Design review: a minibinder against a type I restriction-modification specificity subunit

The target was specificity subunit S of a type I restriction-modification system from Lactobacillaceae, or possibly one domain of it.

Target sequence: MFPTQFTGASFTWERKKLGILTTRVRSYSFSRSVEVKEETGVKYVHYGDIHTSVANEIGKNNNLPFINETYKESDELKLDDVIVADASEDYKGIADAAVIIDNLPYTIIAGLHTIALRPTSLIKGYFLYYIFKTENFKRFGYKIGTGLKVFGISYNNLAKYKVYYPQEIEEQEKIIGILSNLTNSINLHEDYLQFLHDFKSFLLQKIVFR

Starting binder sequence: MSERERKKAERRRIRREFFAALEREAARYNRLVRELVEGWETMTPEEREEIFAGLRRVKERGERLFNRAIRKMAEVG

Co-folded model of the target and the binder:
């Protein structure tokens, strides 16, 4: 349950360029042709999967494909990393984003036409994920997009995006918590609530005395 | 008042309005979840779906509130 009272009315919001708030993680030119059916323990994020929401809030229950390719360990995506699609066949898909929301039991690598961003201590990656869903960001992505048939954005231009964010991490976490719990509850609500129901029934059956 | 001070005051106003509205949505969310948990075993599937529909509307309003707050912040500069 969410807290129903927020006491941070005096907290300030900051404005900084995305390139100050994040560092870049290497993306690889892994296309659909590198996908394998074998469970290799290594998955990747393709820009097309971001556009189709196969890759959005990437948790333990993701449907990302496996790969069997060479990469540096230092380029592995981590919890709270954000991945932006840097190409789109449709204006509306330019700069769509995904975020890593769990510690995962497998490796994930940023693939074809993605820009991977690791947040600094100033900002939560999950907060940036919500920023990237705003009309303000989408309008920016449209302005910096180039190309006629396949829009592309460059890291150098993306890094200039001015992010408005709460200075206090705790305030960012409150906003994330409300927005993500609403989304995640809806996505898992029946499974989660059925689990709670079954768990209550299990406990009642296990009480051996009265 | 300087331009810097005027912008800072306006950002504080935008933030205050955003959090007040977000708190109202959080309270509505909590009521819906409590109703769902407390009534789960006696609800029909249709009654459960009404609660889930209410939760979806709260999500949509929360996202619109955030989008509006960011737009207003950017308008201030």

All structures and binding outcomes described here came from computation, and none was measured.

1. The M73I candidate ran level with the starting design in silico. On the binder's second helix, Met73 had rested against the target's Trp13 and Tyr164, and isoleucine reached the same aromatic pair, which suggested that either hydrophobic shape could serve. Elsewhere, binder Leu22 and Ala26 gained nonpolar contacts, while binder Glu23 let go of target Gln5 and Phe6. The starting design remained the baseline.

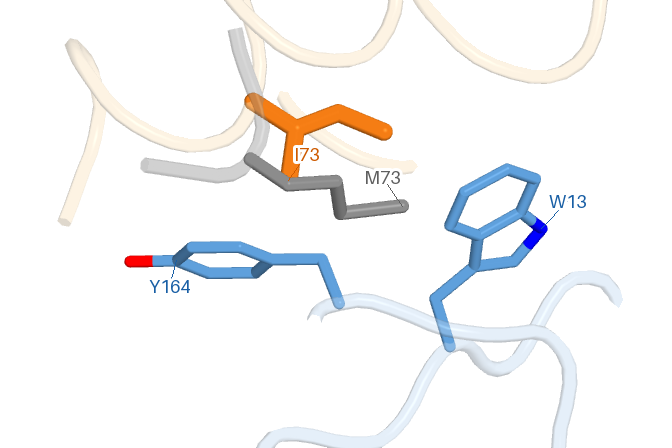
M73I beside target Trp13 and Tyr164, with the old side chain in gray, the new one in orange and target residues in blue. The close-ups each come from a single predicted structure, whose polar contacts are dashed; the discussion ignores those that don't recur across predictions.

2. With G62V, the candidate outperformed the baseline in silico. Gly62, on the binder's second helix, had only grazed target Leu179, whereas valine settled against target Ile178, Leu179 and Leu182. Covering this hydrophobic patch probably explained the gain, which came despite the loss of a hydrogen bond from binder Asn67 to target Glu135. G62V was carried forward.

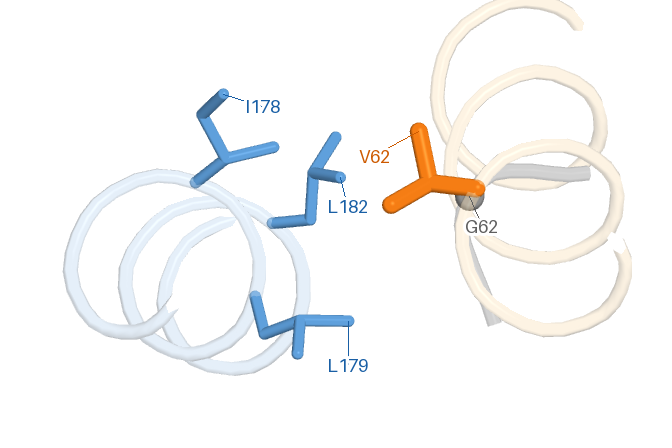
G62V with target Ile178, Leu179 and Leu182.

3. Y29N left computed performance about where it was. Tyr29, on the binder's first helix, had lain against target Phe2 and Leu182 and hydrogen-bonded to target Ser185. The shorter asparagine only brushed target Met1 and Leu182. Either the ring contributed little or changes elsewhere compensated, such as a new hydrogen bond from the backbone of binder Gly77 to target Arg15. The baseline was unchanged.

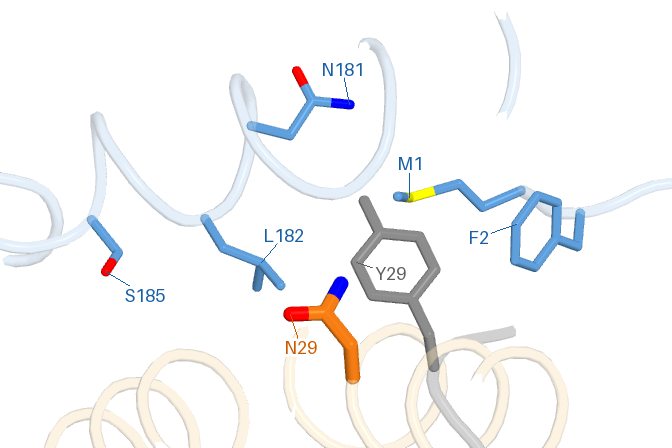
Y29N with target Met1, Phe2, Asn181, Leu182 and Ser185.

4. The R15A candidate outperformed the baseline in silico. Arg15, on the binder's first helix, had contacted target Phe11 and Trp13 and formed a salt bridge with target Glu171. Alanine gave up the bridge but kept both aromatic neighbors. Binder Arg11 now hydrogen-bonded to the backbone of target Trp13 and met target Tyr164, while binder Phe19 reached target Phe11. The small side chain plausibly let its surroundings fit more closely. R15A joined G62V in the baseline.

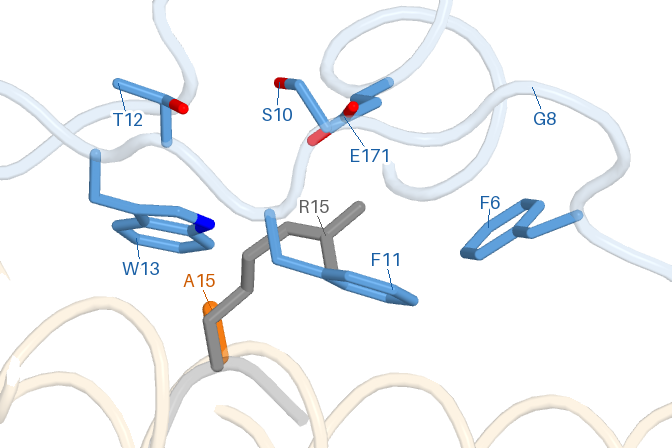
R15A with nearby target residues, including Phe11, Trp13 and Glu171.

5. E49R made no appreciable difference in silico. Glu49, on the binder's second helix, had hydrogen-bonded to target His189, and arginine found no lasting partner. Packing elsewhere shifted in both directions, with gains at binder Trp40, Phe66 and Ile70 and losses at binder Val58 and Val62. The hydrogen bond appeared dispensable, and the substitution was not kept.

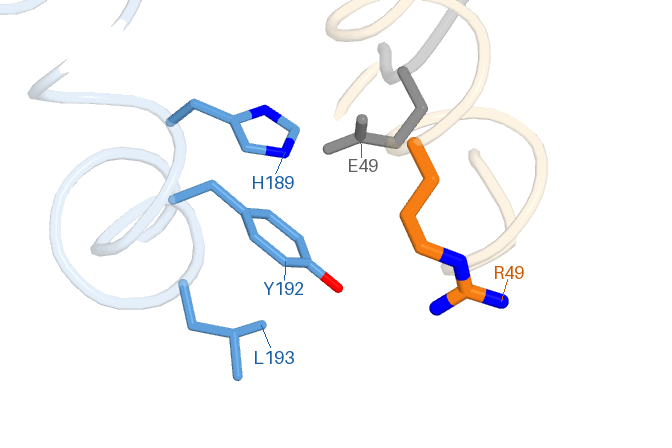
E49R with target His189, Tyr192 and Leu193.

6. A candidate combining R16L and A74L underperformed the baseline in silico. On the binder's first helix, Leu16 touched target Phe11 as arginine had. Near the end of the second, Leu74 pressed against target Tyr164, where alanine had only skimmed that ring and target Asn136. These contacts did not explain the decline, and neither substitution could be blamed alone. Both were dropped.

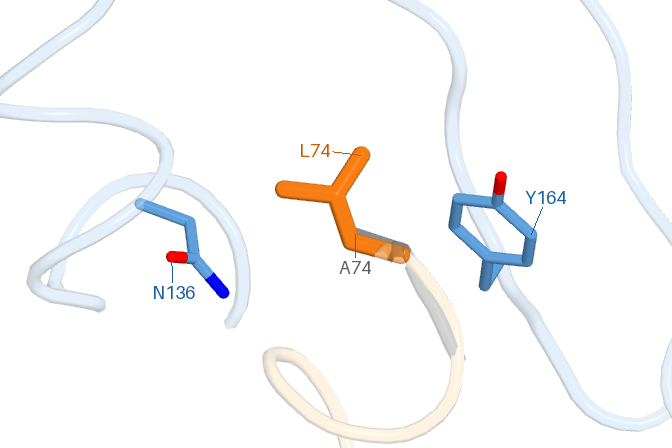
A74L with target Asn136 and Tyr164.

7. Y29N, now on the baseline containing Ala15, again performed about evenly in silico. This time binder Asn29 kept the tyrosine's contacts with target Phe2 and Leu182, though not its hydrogen bond to target Ser185. The bond between binder Glu49 and target His189 also disappeared. An aromatic ring seemed unnecessary here, but the candidate was not adopted.

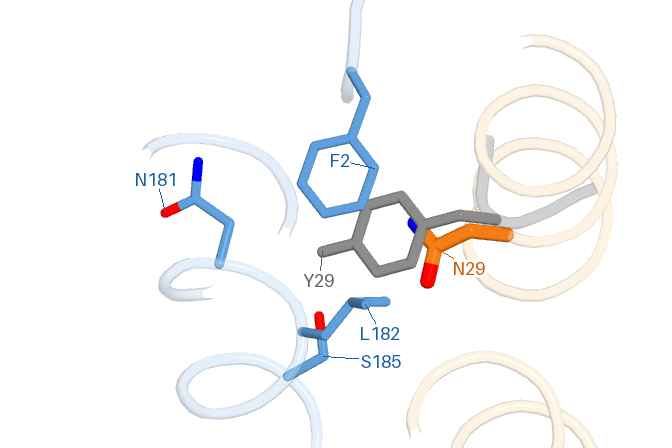
Y29N with target Phe2, Asn181, Leu182 and Ser185.

8. Pairing Y29N with V62G gave a candidate that outperformed the baseline in silico. Binder Asn29 lost target Phe2 but held both the contact with target Leu182 and the hydrogen bond to target Ser185. Back at glycine, binder position 62 gave up target Ile178 and only grazed target Leu179 and Leu182. Along the first helix, binder Phe19 gained target Lys174, binder Leu22 gained target Ile175, and binder Glu23 formed a salt bridge with target Lys174. Since Y29N alone had been neutral and valine had earlier helped, the best size at position 62 apparently depended on its surroundings. Trimming both side chains may have let the first helix seat differently. Both substitutions were carried forward.

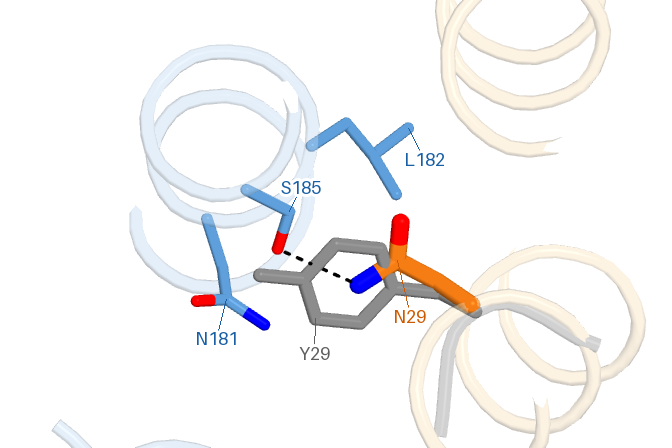
Y29N with target Asn181, Leu182 and Ser185, the old binder superimposed on the new pose.

9. The E41S candidate matched the new baseline in silico. Glu41, at the far end of the binder's first helix, had made no stable target contact, while serine touched and hydrogen-bonded to target His197. Binder Asn67 meanwhile lost a hydrogen bond to target Glu135. A peripheral polar contact competing with water may have been worth little, and the binder kept Glu41.

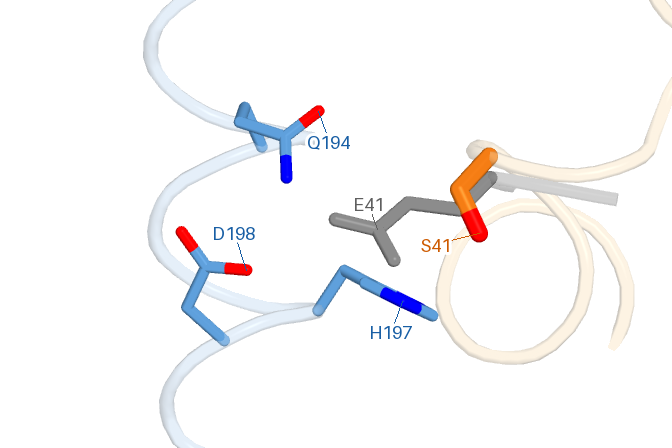
E41S with target Gln194, His197 and Asp198.

10. K59Q neither helped nor hurt in silico. Lys59, on the binder's second helix, had lain across target Leu182, Thr183 and Ile186, and glutamine retained the leucine and isoleucine contacts. This suggested that the side chain's methylene groups mattered more than its charge. Binder Arg11 also lost its hydrogen bond to the target Trp13 backbone. The baseline stood.

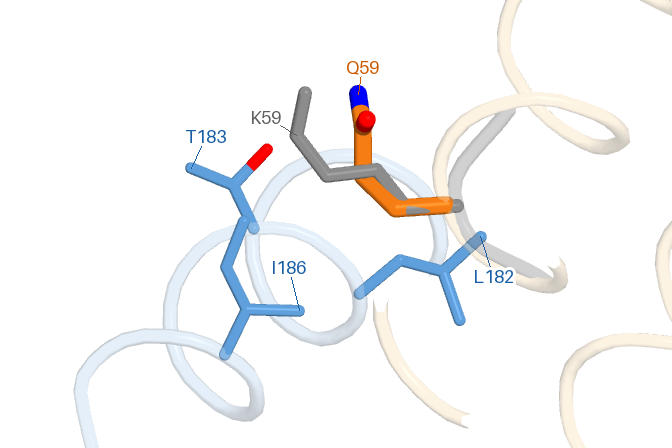
K59Q with target Leu182, Thr183 and Ile186.

11. With F19M, computed performance stayed close to the baseline's. Phe19, on the binder's first helix, had sat among target Phe11, Glu171, Lys174 and Ile175, and methionine reached all but the glutamate. A flexible nonpolar chain apparently could do most of the ring's work. It brought no advantage, so phenylalanine stayed.

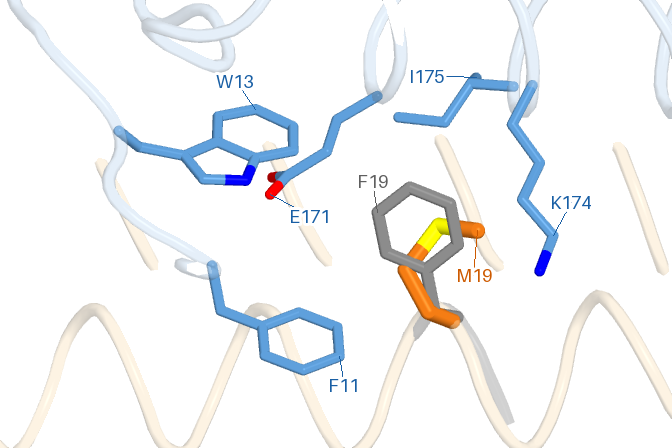
F19M with target Phe11, Trp13, Glu171, Lys174 and Ile175.

12. F18Y and E38I together performed on a par with the baseline in silico. Both lay on the binder's first helix. Tyr18 kept the phenylalanine's contact with target Ile175 but lost target Trp13, and binder position 38 had no steady partner as either glutamate or isoleucine. The added hydroxyl seemed tolerable in this pairing, but neither substitution was retained.

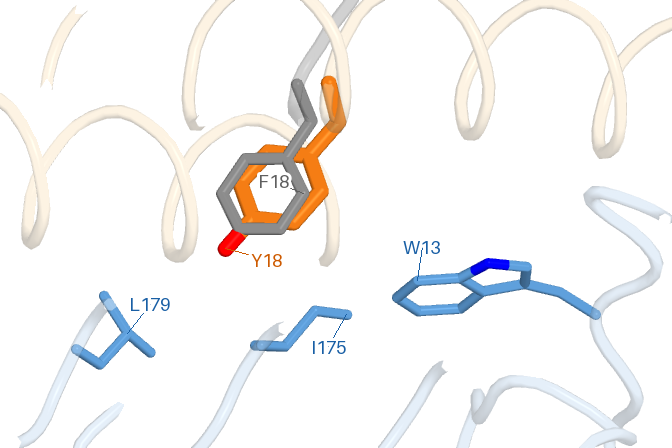
F18Y with target Trp13, Ile175 and Leu179.

13. The candidate carrying A15I and L22P underperformed the baseline by a wide margin in silico. Binder Ile15 still met target Phe11 and Trp13, while binder Pro22 kept the leucine's contact with target Ile178 but lost target Ile175. Binder Arg11 and Phe18 both lost their hold on target Trp13. Proline lacks the amide hydrogen that a helix needs and may have distorted the middle of the first helix. The bulkier isoleucine may also have crowded its site, and the effects could not be separated. Both were discarded.

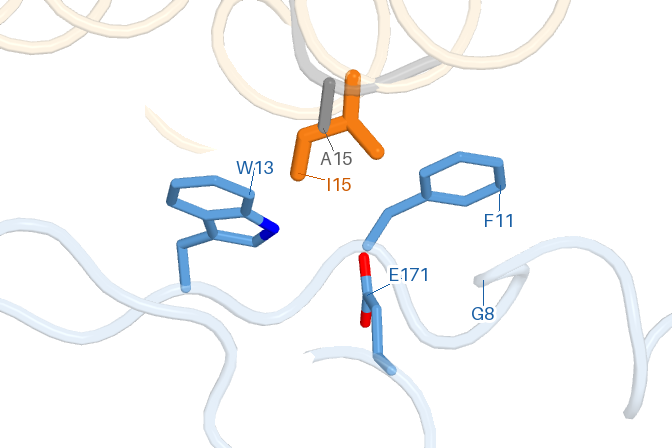
A15I with target Gly8, Phe11, Trp13 and Glu171.

14. F52Y produced no clear change in silico. In the baseline, Phe52 on the binder's second helix made only glancing contact with target Ser185 and Ile186. The tyrosine added a hydrogen bond to the backbone of target Leu188, which perhaps did little more than replace a bond to water. It was not carried forward.

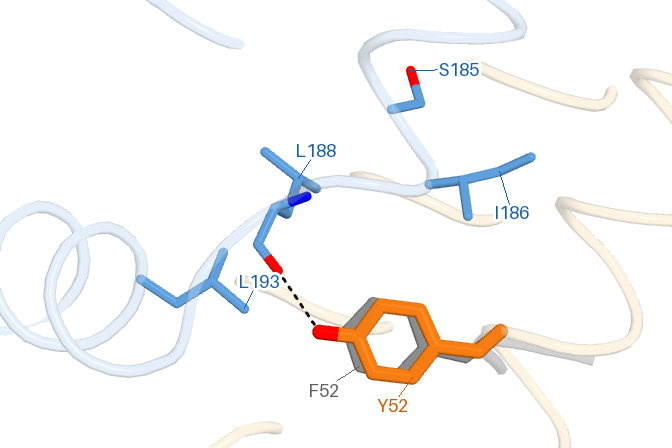
F52Y with target Ser185, Ile186, Leu188 and Leu193.

15. The G77V candidate kept pace with the baseline in silico. Gly77, in the loop at the binder's C-terminus, had lightly touched target Arg15 and Tyr164, and valine made no persistent contact. The terminus probably contributed little to the interface, and glycine was retained.

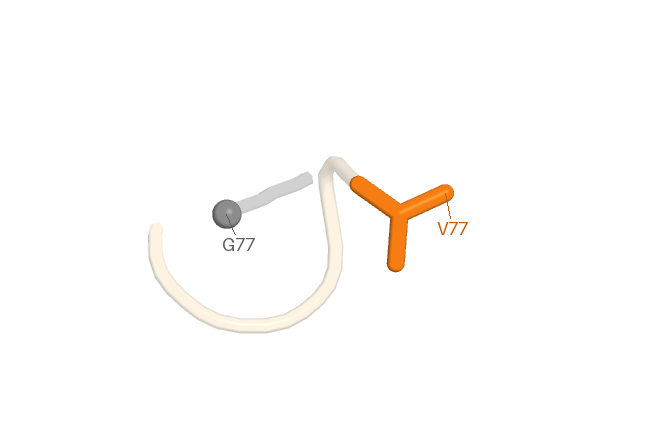
G77V with the old binder superimposed on the new pose and no target residue near enough to draw.

16. I70V came out roughly even with the baseline in silico. Ile70, on the binder's second helix, had contacted target Trp13, Ile131, Thr134 and Asn136. Valine, shorter by a carbon, kept only the threonine and asparagine. The site seemed to tolerate a smaller branched residue despite the lost hydrophobic contacts. The baseline kept isoleucine.

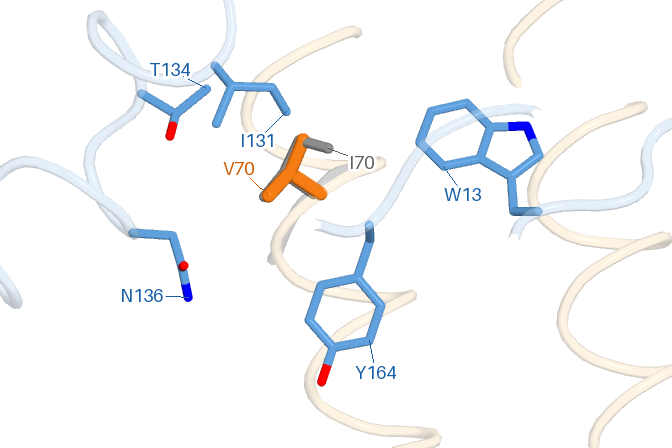
I70V with target Trp13, Ile131, Thr134, Asn136 and Tyr164.

17. Combining R16M with N29I gave a candidate that heavily underperformed the baseline in silico. Binder Met16 remained against target Phe11, and binder Ile29 remained against target Leu182 but could not hydrogen-bond to target Ser185. Binder Glu23 lost its salt bridge to target Lys174, while binder Glu63 gained one to target Lys133. The missing serine bond was unlikely to be the whole cause, since candidates 3 and 7 had lost it harmlessly. Branching at position 29 or removal of the arginine may have shifted the first helix, but neither was tested alone. Both substitutions were dropped.

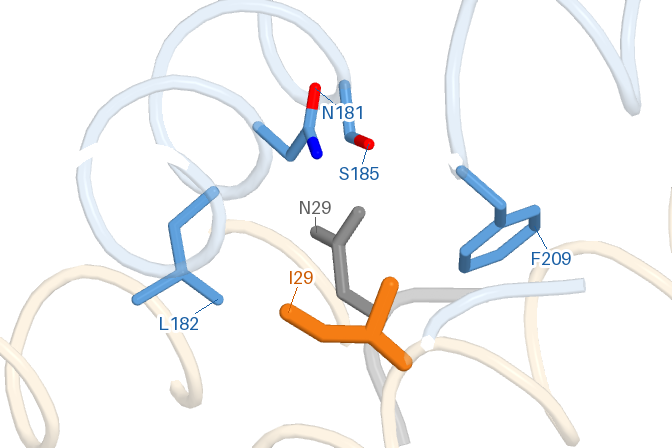
N29I with target Asn181, Leu182, Ser185 and Phe209.

18. E38R was essentially neutral in silico. Glu38, on the binder's first helix, had no steady target partner, and arginine only just reached target His197. As with isoleucine in candidate 12, the position seemed too peripheral for its chemistry to matter much. The baseline was unchanged.

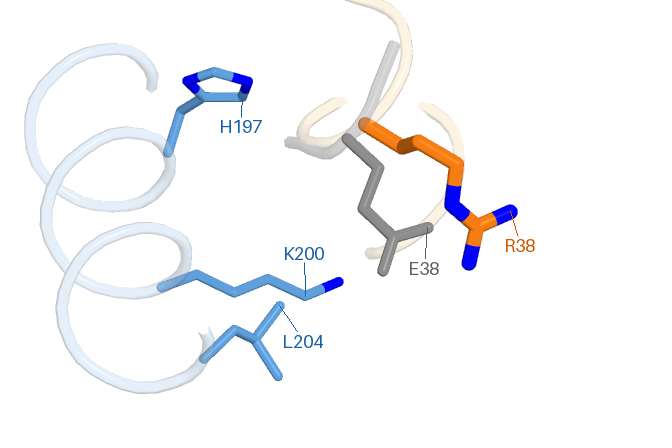
E38R with target His197, Lys200 and Leu204.

The best design overall was candidate 8, which far outperformed the starting design in silico and had a confidently predicted interface. With position 62 back at glycine, it differed from the start only by R15A and Y29N.

Final binder sequence: MSERERKKAERRRIAREFFAALEREAARNNRLVRELVEGWETMTPEEREEIFAGLRRVKERGERLFNRAIRKMAEVG

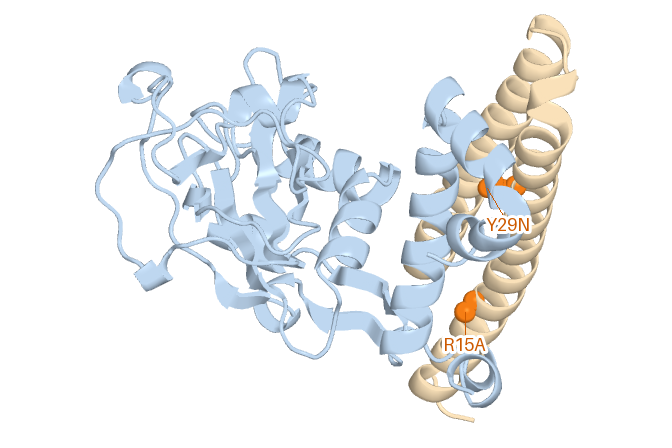
The whole final complex, with the target in pale blue, the binder in pale orange and the side chains changed by R15A and Y29N as orange spheres.

The predictions favored a binder that covered the target's hydrophobic surface with both helices. On the second helix, binder Phe66 sat among target Phe127, Tyr130, Ile131, Thr134, Ile175 and Leu179, and binder Asn67 hydrogen-bonded to target Glu135. Neither was varied, so their importance was inferred from contacts alone. Binder Ile70 and Met73 covered the area around target Trp13, while binder Phe18, Phe19 and Leu22 converged on target Ile175. These positions suited nonpolar side chains, and conservative substitutions at 18, 19, 70 and 73 were tolerated without benefit.

Around that core, the predictions favored a small residue at binder position 15, against target Phe11 and Trp13, even at the cost of a salt bridge. They also favored a compact polar Asn29 beside target Leu182 and Ser185, paired with Gly62 in the binder. Valine at 62 had helped alongside binder Tyr29, so these positions were best judged together. Substitutions at binder positions 38, 41, 49, 52, 59 and 77 brought no predicted gain.

The combinations to avoid were A15I with L22P, R16M with N29I and, less severely, R16L with A74L. Although no single substitution was isolated as the cause, the predictions on balance favored keeping the binder's first helix free of proline, retaining its Arg16, and avoiding larger aliphatic side chains at its positions 15, 29 and 74.